Designing a minibinder against an ELMO domain-containing protein

The target is an ELMO domain-containing protein from Mesangiospermae.

Target sequence: MFDGFYFRRGGGFISLENLLFFARTYPKAFQDLLQKREGDRALWEYPFAVAGVNITFMLIQMLDLEAVKPRTMSGAVFCKLLSENEMAFDILYCITFKLMDQQWLSMHASYMDFNAVMKSTRRQLERELLLEDITRLEDMPSYSLLS

Starting binder: GIREVIERLRARVEELLREMQEIVDAAEPGSPSWFVAKSFLKVAEDLAEVFIGMMGDDLEDKERMYRVLVKLLETILEQLREQQ

The predicted pose of the binder on its target:
């Protein structure tokens, strides 16, 4: 059980923990995010750290994690996943970052498109969480992006 | 005290970024390894800037955030060295 007060106060710390888990647990997927382009074009893409923080906040909001109990279907599915895997939030974070990166590239996004990419990413995550037979995070189609 | 610990952690962040810069400087400009090193350094600089800027005035929270940031940057540097 996460304390709702702790979530509100600790958003930056949660994001750092999410990123450290990502770097250590899925090192190839993490490194792919760091070196997906050669040259100075990396200066024009989404700011990595800002994206990382925004993903944490988007997931907390999407899953309604500050509430005592889930008020949405996707929140309810996630609570079940969390009850069976204490790393569920961190794993979902990794999936989300990879999905957002894929969406960024497929949409040919520029810096001005950041909110649109995040919105598209959220919609895809919600669709995947509500698929039949999601019983673990590995069942989400986007989980394959971590390999 | 805790202020001295925080200053040592800040210095460690700067040291890690300098080590990454040295890898960039040692690589042949325009080579694949040079582009990889520049990309890793840019991400590391962004992480340091953003998360240090999010730190509040509570010294215990600041110390905890700095420690995780240092671990993350150390992990990134280790992976960069592996790529070279």
């Amino acid at each position: 059980m996460f304390d709702g007060f702790y979530f509100r106060r600790g958003g930056g710390f949660i994001s750092l923990e999410n990123l450290l888990f990502f770097a250590r647990t899925y090192p190839k997927a993490f490194q792919d995010l760091l070196q997906k382009r050669e040259g100075d074009r990396a200066l024009w893409e989404y700011p990595f750290a800002v994206a990382g923080v925004n993903i944490t906040f988007m997931l907390i909001q999407m899953l309604d994690l500050e509430a005592v109990k889930p008020r949405t279907m996707s929140g309810a599915v996630f609570c079940k996943l969390l009850s069976e895997n204490e790393m569920a939030f961190d794993i979902l974070y990794c999936i989300t970052f990879k999905l957002m990166d894929q969406q960024w590239l497929s949409m040919h996004a520029s810096y001005m498109d950041f909110n649109a990419v995040m919105k598209s990413t959220r919609r895809q995550l919600e669709r995947e969480l509500l698929l039949e037979d999601i019983t673990r995070l590995e069942d989400m189609p986007s989980y394959s992006l971590l390999s | 005290g805790i202020r001295e610990v925080i200053e040592r952690l800040r210095a460690r962040v700067e040291e890690l970024l300098r080590e990454m810069q040295e890898i960039v400087d040692a690589a042949e400009p325009g080579s694949p390894s040079w582009f990889v090193a520049k990309s890793f350094l840019k991400v590391a600089e962004d992480l340091a800037e953003v998360f240090i800027g999010m730190m509040g005035d509570d010294l215990e929270d600041k110390e905890r955030m700095y420690r995780v940031l240092v671990k993350l940057l150390e992990t990134i540097l280790e992976q960069l060295r592996e790529q070279q």

All structures and binding effects described here come from computation rather than measurement.

Round 1. Q83->N shortens a glutamine at the end of the binder's helix 3 that hydrogen-bonds to target Q31. Introduced into the starting binder, the substitution improves predicted binding, and this variant becomes the template, the design on which further changes are made. N83 keeps the same hydrogen bond. The shorter side chain may give up less freedom in forming it, though the contacts alone don't explain the gain.

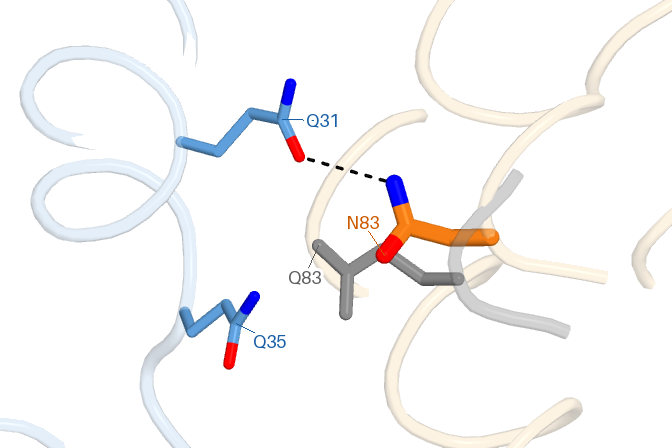
Q83->N beside target Q31 and Q35, with the old side chain in gray, the new one in orange and target residues in blue. Each close-up shows one of several predicted models, with close polar atoms joined by dashes; some don't hold up in repeat predictions, and the text doesn't count them.

Round 2. K71->Q removes the charge from a helix 3 residue resting against target L20. The variant's predicted grip on the target loosens sharply, so K71 stays. Q71 still touches L20 and even adds a hydrogen bond to target R24, which leaves the loss without an evident cause.

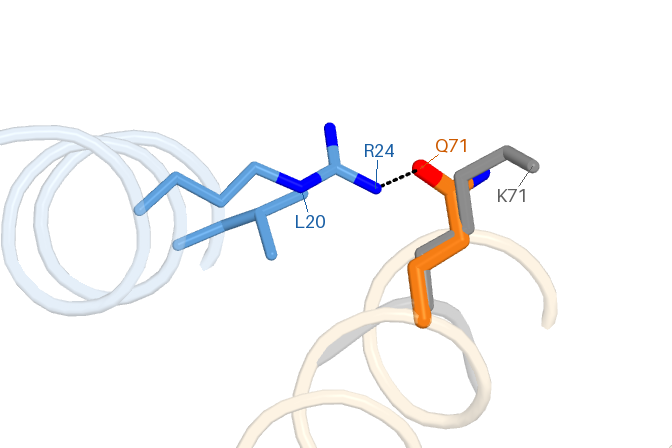
K71->Q with target L20 and R24.

Round 3. P32->Y replaces a proline early in helix 2 that only grazes target R37. Carrying it, the binder is predicted to interact far more weakly than the template does. The variant cannot be placed reliably on the target, so there are no new contacts to read. Proline often suits the start of a helix, and it may help shape the binder here.

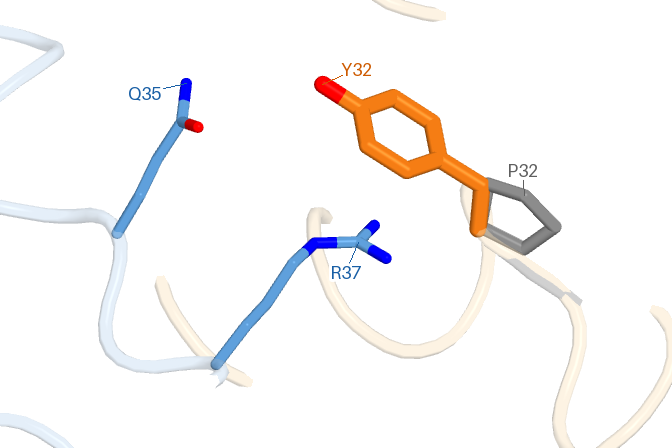
P32->Y laid onto the template's pose, near target Q35 and R37.

Round 4. S39->V/R64->M alters two helices. S39, on helix 2, brushes target L34 and K36, while R64, on helix 3, lies against target F13 and near the similarly charged R9. Swapped into the template, the pair severely impairs predicted binding. No dependable binding arrangement emerges, and neither substitution can be blamed individually. Any relief of charge repulsion is apparently outweighed.

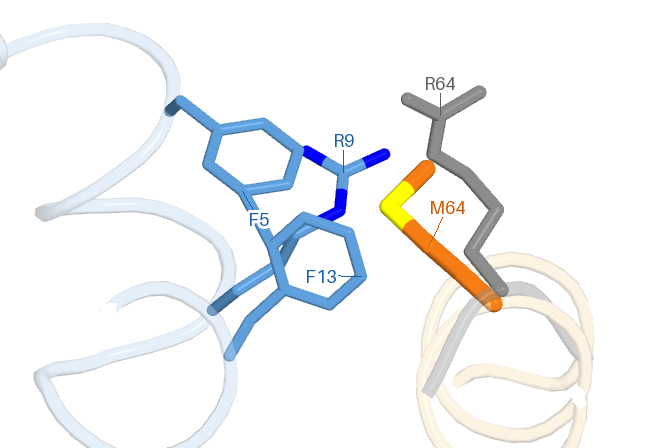
R64->M laid onto the template's pose, with target F5, R9 and F13.

Round 5. V5->T/V36->Q puts polar residues in place of valines on helices 1 and 2, neither of which consistently touches the target. We'd expect this variant to bind more strongly than the template, and it takes over that role, with N83 retained. T5 still has no lasting contact, but Q36 now leans on target Q35. Glutamine's longer reach may extend the interface at this polar loop, although the two substitutions are not tested separately.

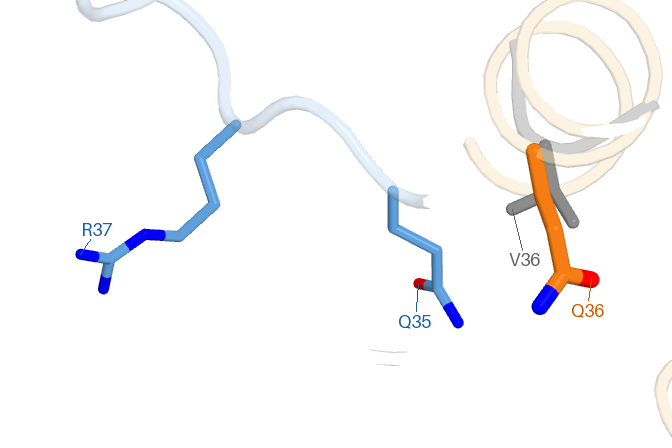
V36->Q with target Q35 and R37.

Round 6. L72->Y enlarges a helix 3 leucine that nestles against target L19 and L20. When introduced, it greatly impairs modelled binding. Y72 keeps both contacts and reaches target F30, but binder I76 loses its own hold on F30. New hydrogen bonds, from binder S39 to the target L34 backbone and from binder T75 to target R24, do not compensate. A bulky ring with a polar tip probably fits this hydrophobic patch less well than leucine.

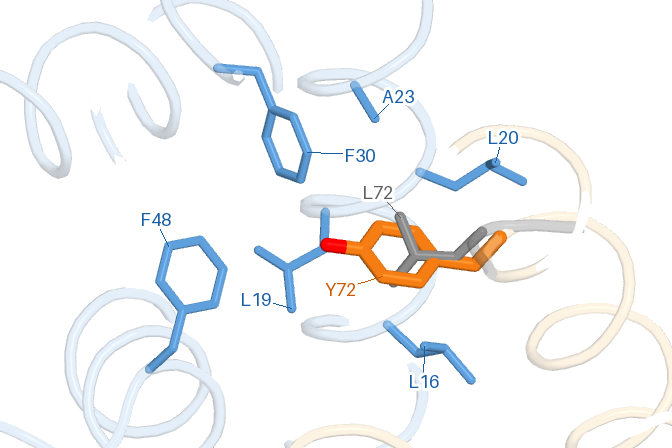
L72->Y among target L16, L19, L20, A23, F30 and F48.

Round 7. V68->H/K71->V changes neighboring turns of helix 3, where V68 sits against target F13, L16, E17 and L20, and K71 also touches L20. The predicted grip slackens considerably. H68 hydrogen-bonds to E17 but lets go of L20, V71 keeps its L20 contact, and binder T75 comes away from target A23. A polar ring may be ill suited to the largely hydrophobic surroundings of position 68, but the change at 71 could also be responsible.

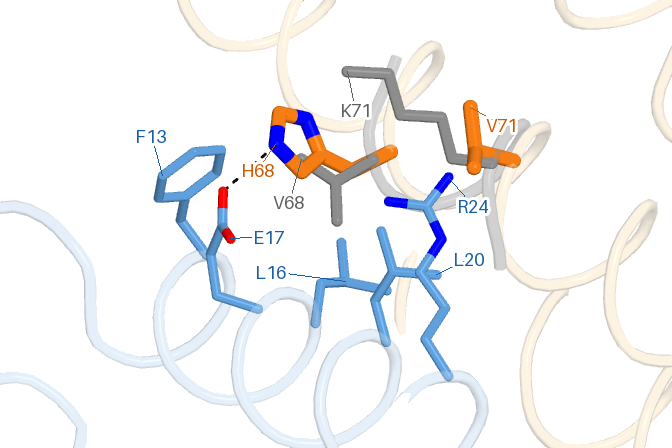
V68->H/K71->V with target F13, L16, E17, L20 and R24.

Round 8. D46->E/V50->L lengthens two helix 2 side chains. D46 hydrogen-bonds to the backbone of target F48 and A49, and binder V50 touches A49. With both substitutions, the computed interaction roughly matches the template's, and the template is kept. E46 holds only the F48 bond, while L50 contacts both A49 and the target's own V50. A small loss and a small gain may cancel, or neither may matter much.

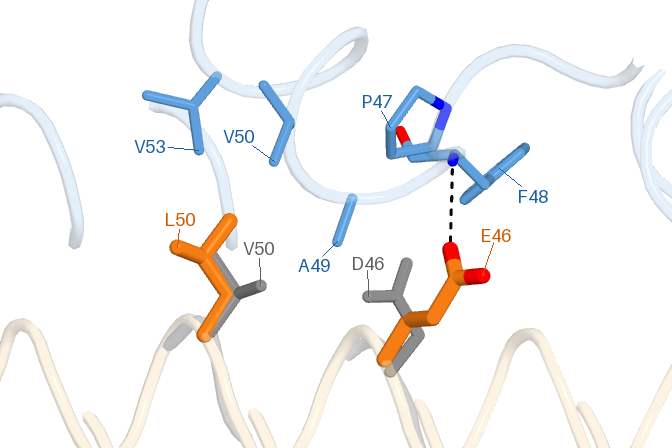
D46->E/V50->L with target P47, F48, A49, V50 and V53.

Round 9. F35->Y/F40->K replaces two helix 2 phenylalanines. F35 has no persistent target contact, whereas F40 lies across target Q31, L34 and Q35. Swapped in, the pair leaves predicted binding essentially unaltered and is not adopted. Y35 remains unengaged, and K40 touches L34 and hydrogen-bonds to Q31. Elsewhere, binder S39 gains a bond to the L34 backbone and binder Q79 loses its bond to Q31. This partly polar edge seems able to accept lysine in place of a ring.

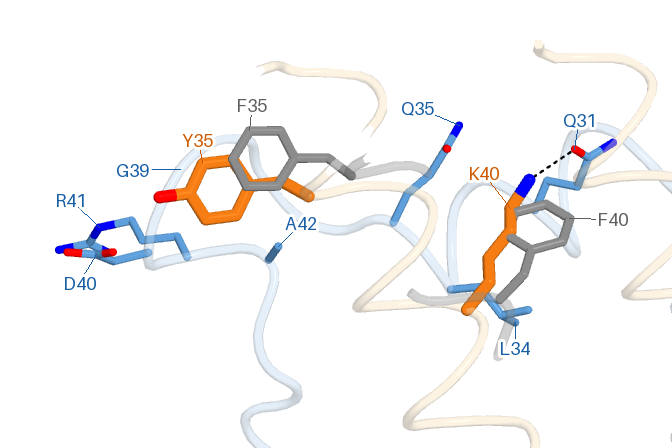
F35->Y/F40->K with target Q31, L34, Q35, G39, D40, R41 and A42.

Round 10. D46->L/R64->I makes two charged residues hydrophobic: the aspartate bonded to the backbone of target F48 and A49, and the arginine lying on target F13 near R9. We'd expect binding to be much weaker than the template's. The binder adopts a different pose, with L46 against F48 and I64 making no stable contact. Losing attachments on both helices may be what lets it move.

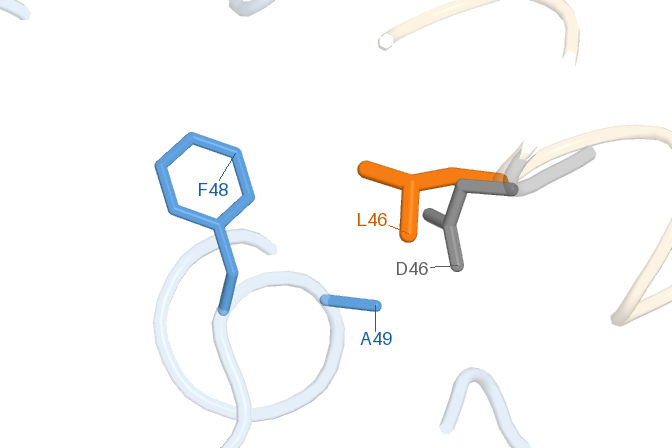
D46->L with target F48 and A49, the template laid onto the variant's pose.

Round 11. K71->R/I76->E keeps a positive charge beside target L20 and puts a negative one where I76, on helix 3, meets target F30 and L34. Together, the substitutions badly impair predicted binding. The binder shifts, leaving R71 just brushing target A49 and E76 against target L16. Binder Q36 and F40 lose target Q35, and binder V68 loses L20. The cost of burying a carboxylate among hydrophobic residues is a plausible cause, though I76->E is not tested alone.

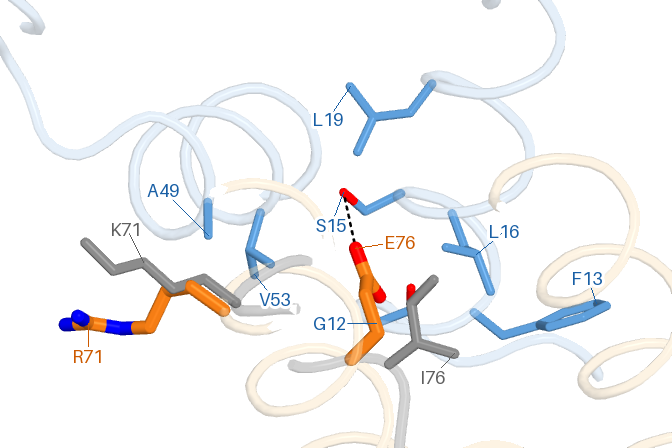
K71->R/I76->E with target G12, F13, S15, L16, L19, A49 and V53, the template laid onto the variant's pose.

Round 12. K71->E reverses the charge of the lysine that lies on target L20. The modelled grip neither tightens nor loosens appreciably, so the template keeps its lysine. E71 preserves the L20 contact and forms a salt bridge with target R24. Exposed salt bridges often add little because water competes for both partners, but the contacts don't explain why glutamate is tolerated when glutamine is not.

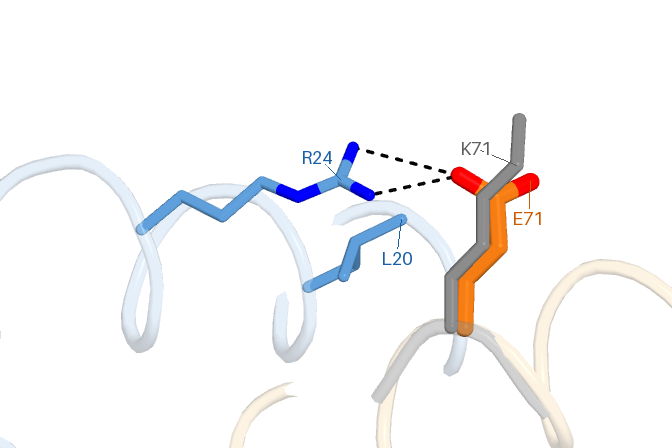
K71->E with target L20 and R24.

Round 13. M65->I/Q79->F changes both ends of helix 3. M65 touches target G12, F13 and L16, while Q79 hydrogen-bonds to target Q31 and the A23 backbone. Carrying the pair, the binder forms a predicted interaction about equal to that of the template, which stands. I65 retains only F13, and F79 trades the hydrogen bonds for contact with target A23, P27, F30 and Q31. Binder F40 and T75 lose Q31 and A23, respectively. The ring's broad footprint may offset these losses.

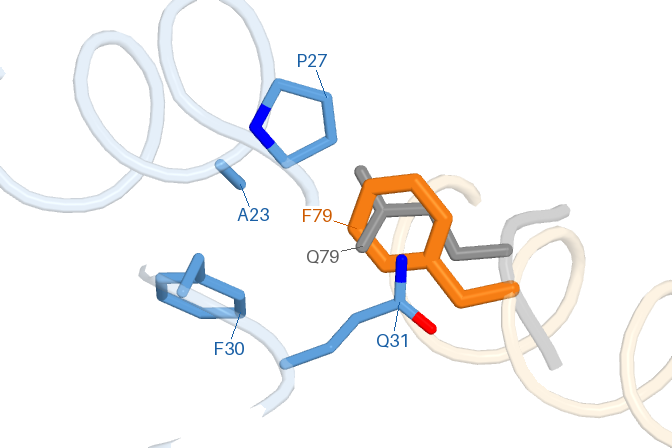
Q79->F with target A23, P27, F30 and Q31.

Round 14. D46->L, now on its own, replaces the aspartate that bonds to the backbone of target F48 and A49. Placed in the template, it hardly alters computed binding and is not carried forward. L46 only skims A49, so those hydrogen bonds appear dispensable. The large loss in round 10 therefore points to R64->I, either alone or in combination with D46->L.

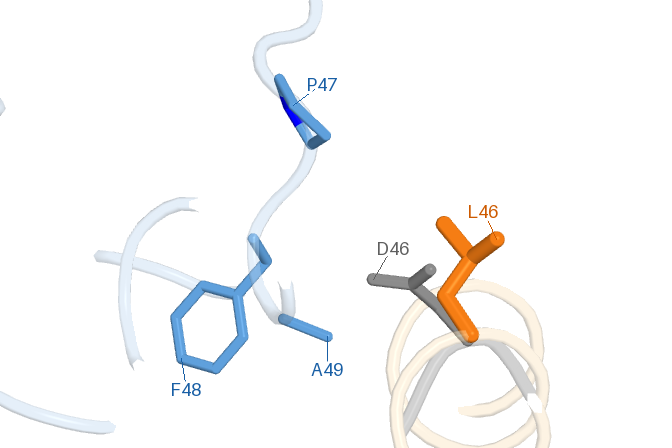
D46->L with target P47, F48 and A49.

Round 15. F35->Y/F51->H alters the unengaged F35 along with F51, a helix 2 residue surrounded by target G12, S15, L16, L19 and V53. We'd expect binding on par with the template's, so nothing is carried over. Y35 again finds no regular partner, and H51 keeps only L16. The contacts don't explain why losing so much packing costs so little.

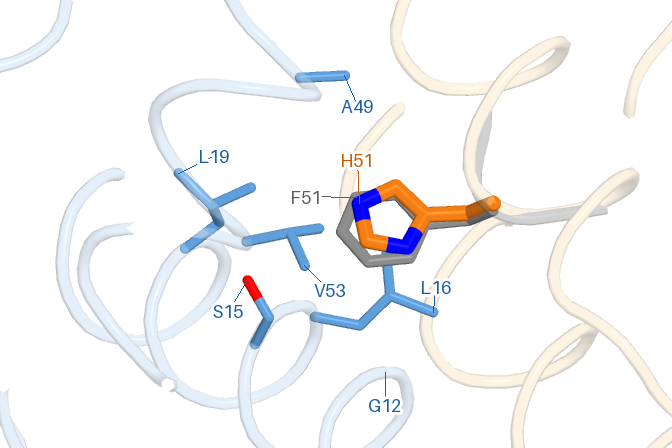
F51->H among target G12, S15, L16, L19, A49 and V53.

Round 16. F35->E puts a negative charge at a helix 2 position with no sustained target contact. Introduced alone, it has no clear effect on predicted binding, and F35 stays. E35 does not engage the target either, and binder Q36 slips off target Q35. Position 35 probably lies outside the working interface, and the Q36 contact seems not to be essential.

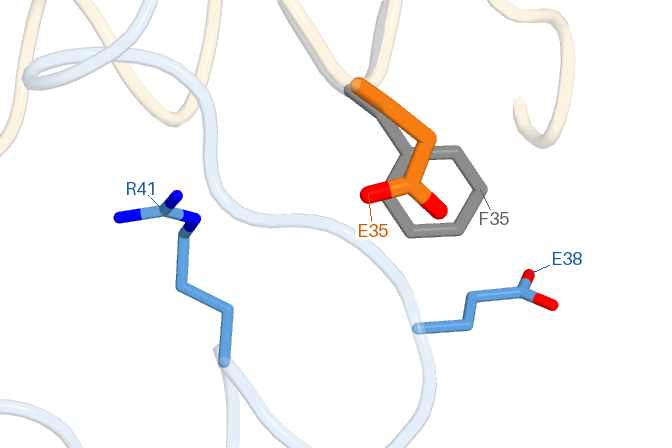
F35->E with target E38 and R41.

Round 17. F40->Y adds a hydroxyl to the ring covering target Q31, L34 and Q35. The variant's predicted grip is about the same, and the template is unchanged. Y40 keeps those contacts and hydrogen-bonds to Q31 and Q35, but binder Q79 loses its bond to Q31 and binder Q36 loses touch with Q35. The tyrosine may simply be taking over partners that were already engaged.

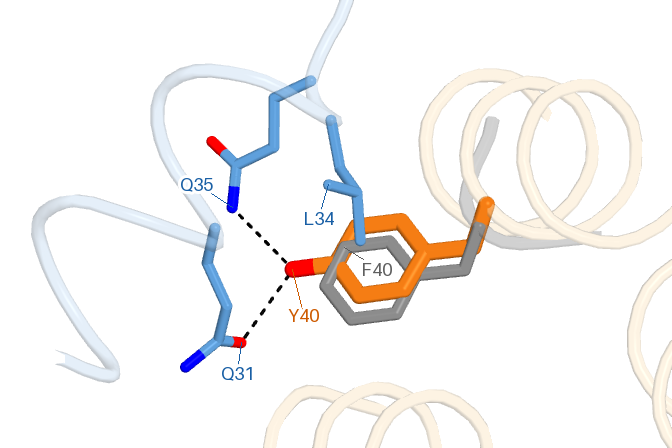
F40->Y with target Q31, L34 and Q35.

Round 18. S39->P/F51->W replaces a serine that now lightly touches target L34 and Q35, and enlarges the ring set among target G12, S15, L16, L19 and V53. Swapped into the template, the pair makes little difference to modelled binding and is not kept. P39 settles against L34, while W51 keeps the old contacts, adds target A49 and hydrogen-bonds to the G12 backbone. Binder M54 loses V53 and binder M65 loses G12, so the larger ring may gain ground at its neighbors' expense.

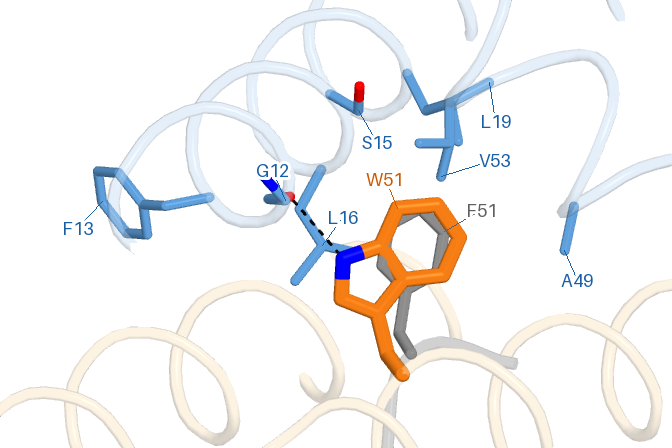
F51->W among target G12, F13, S15, L16, L19, A49 and V53.

Round 19. T75->Y puts a large ring where a helix 3 threonine meets target A23. For this variant, we'd expect binding far weaker than the template's. Y75 lies against target L20 and R24 instead of A23, binder Q79 loses its bond to target Q31, and binder Q36 parts from target Q35. The helices probably approach too closely at A23 to accommodate a tyrosine.

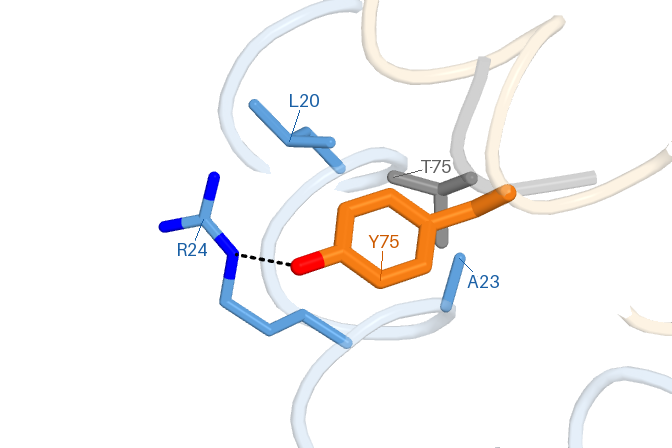
T75->Y with target L20, A23 and R24.

The best design is the template from round 5. It carries V5->T/V36->Q/Q83->N and is predicted to bind far better than the starting binder.

Final binder: GIRETIERLRARVEELLREMQEIVDAAEPGSPSWFQAKSFLKVAEDLAEVFIGMMGDDLEDKERMYRVLVKLLETILEQLRENQ

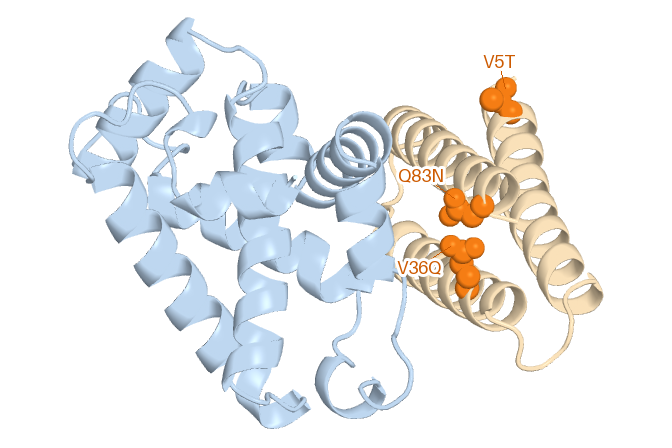
The final complex, with the target in pale blue, the binder in pale orange and the side chains from V5->T/V36->Q/Q83->N as orange spheres.

For this target, the predictions favor two binder helices presenting a hydrophobic face with polar edges. Helix 3 looks the more demanding. Its aliphatic V68, L72 and I76 cover target F13, L16, L19, L20, F30 and L34, and the small T75 fits against target A23. At one end, binder D61 forms a salt bridge with target R9, and R64 seems worth keeping against F13, since both paired changes that remove it fare poorly. At the other, binder Q79 and N83 hydrogen-bond to target Q31, with asparagine preferred to glutamine at 83. Position 71 accepts lysine or glutamate.

Helix 2 lays the hydrophobic V43, L47, V50, F51 and M54 over the target surface around F48, A49 and V53, and appears more forgiving. Variants with tyrosine or lysine at 40, glutamate or leucine at 46, and histidine or tryptophan at 51 can match the template's predicted binding, and Q36 is favored together with T5 on helix 1. The predictions argue against tyrosine at 32, 72 or 75 and glutamine at 71. Less certainly, because each comes with a second substitution, they also disfavor valine at 39, histidine at 68 and a negative charge at 76. Above all, they favor preserving the close hydrophobic fit of helix 3 over adding hydrogen bonds around it.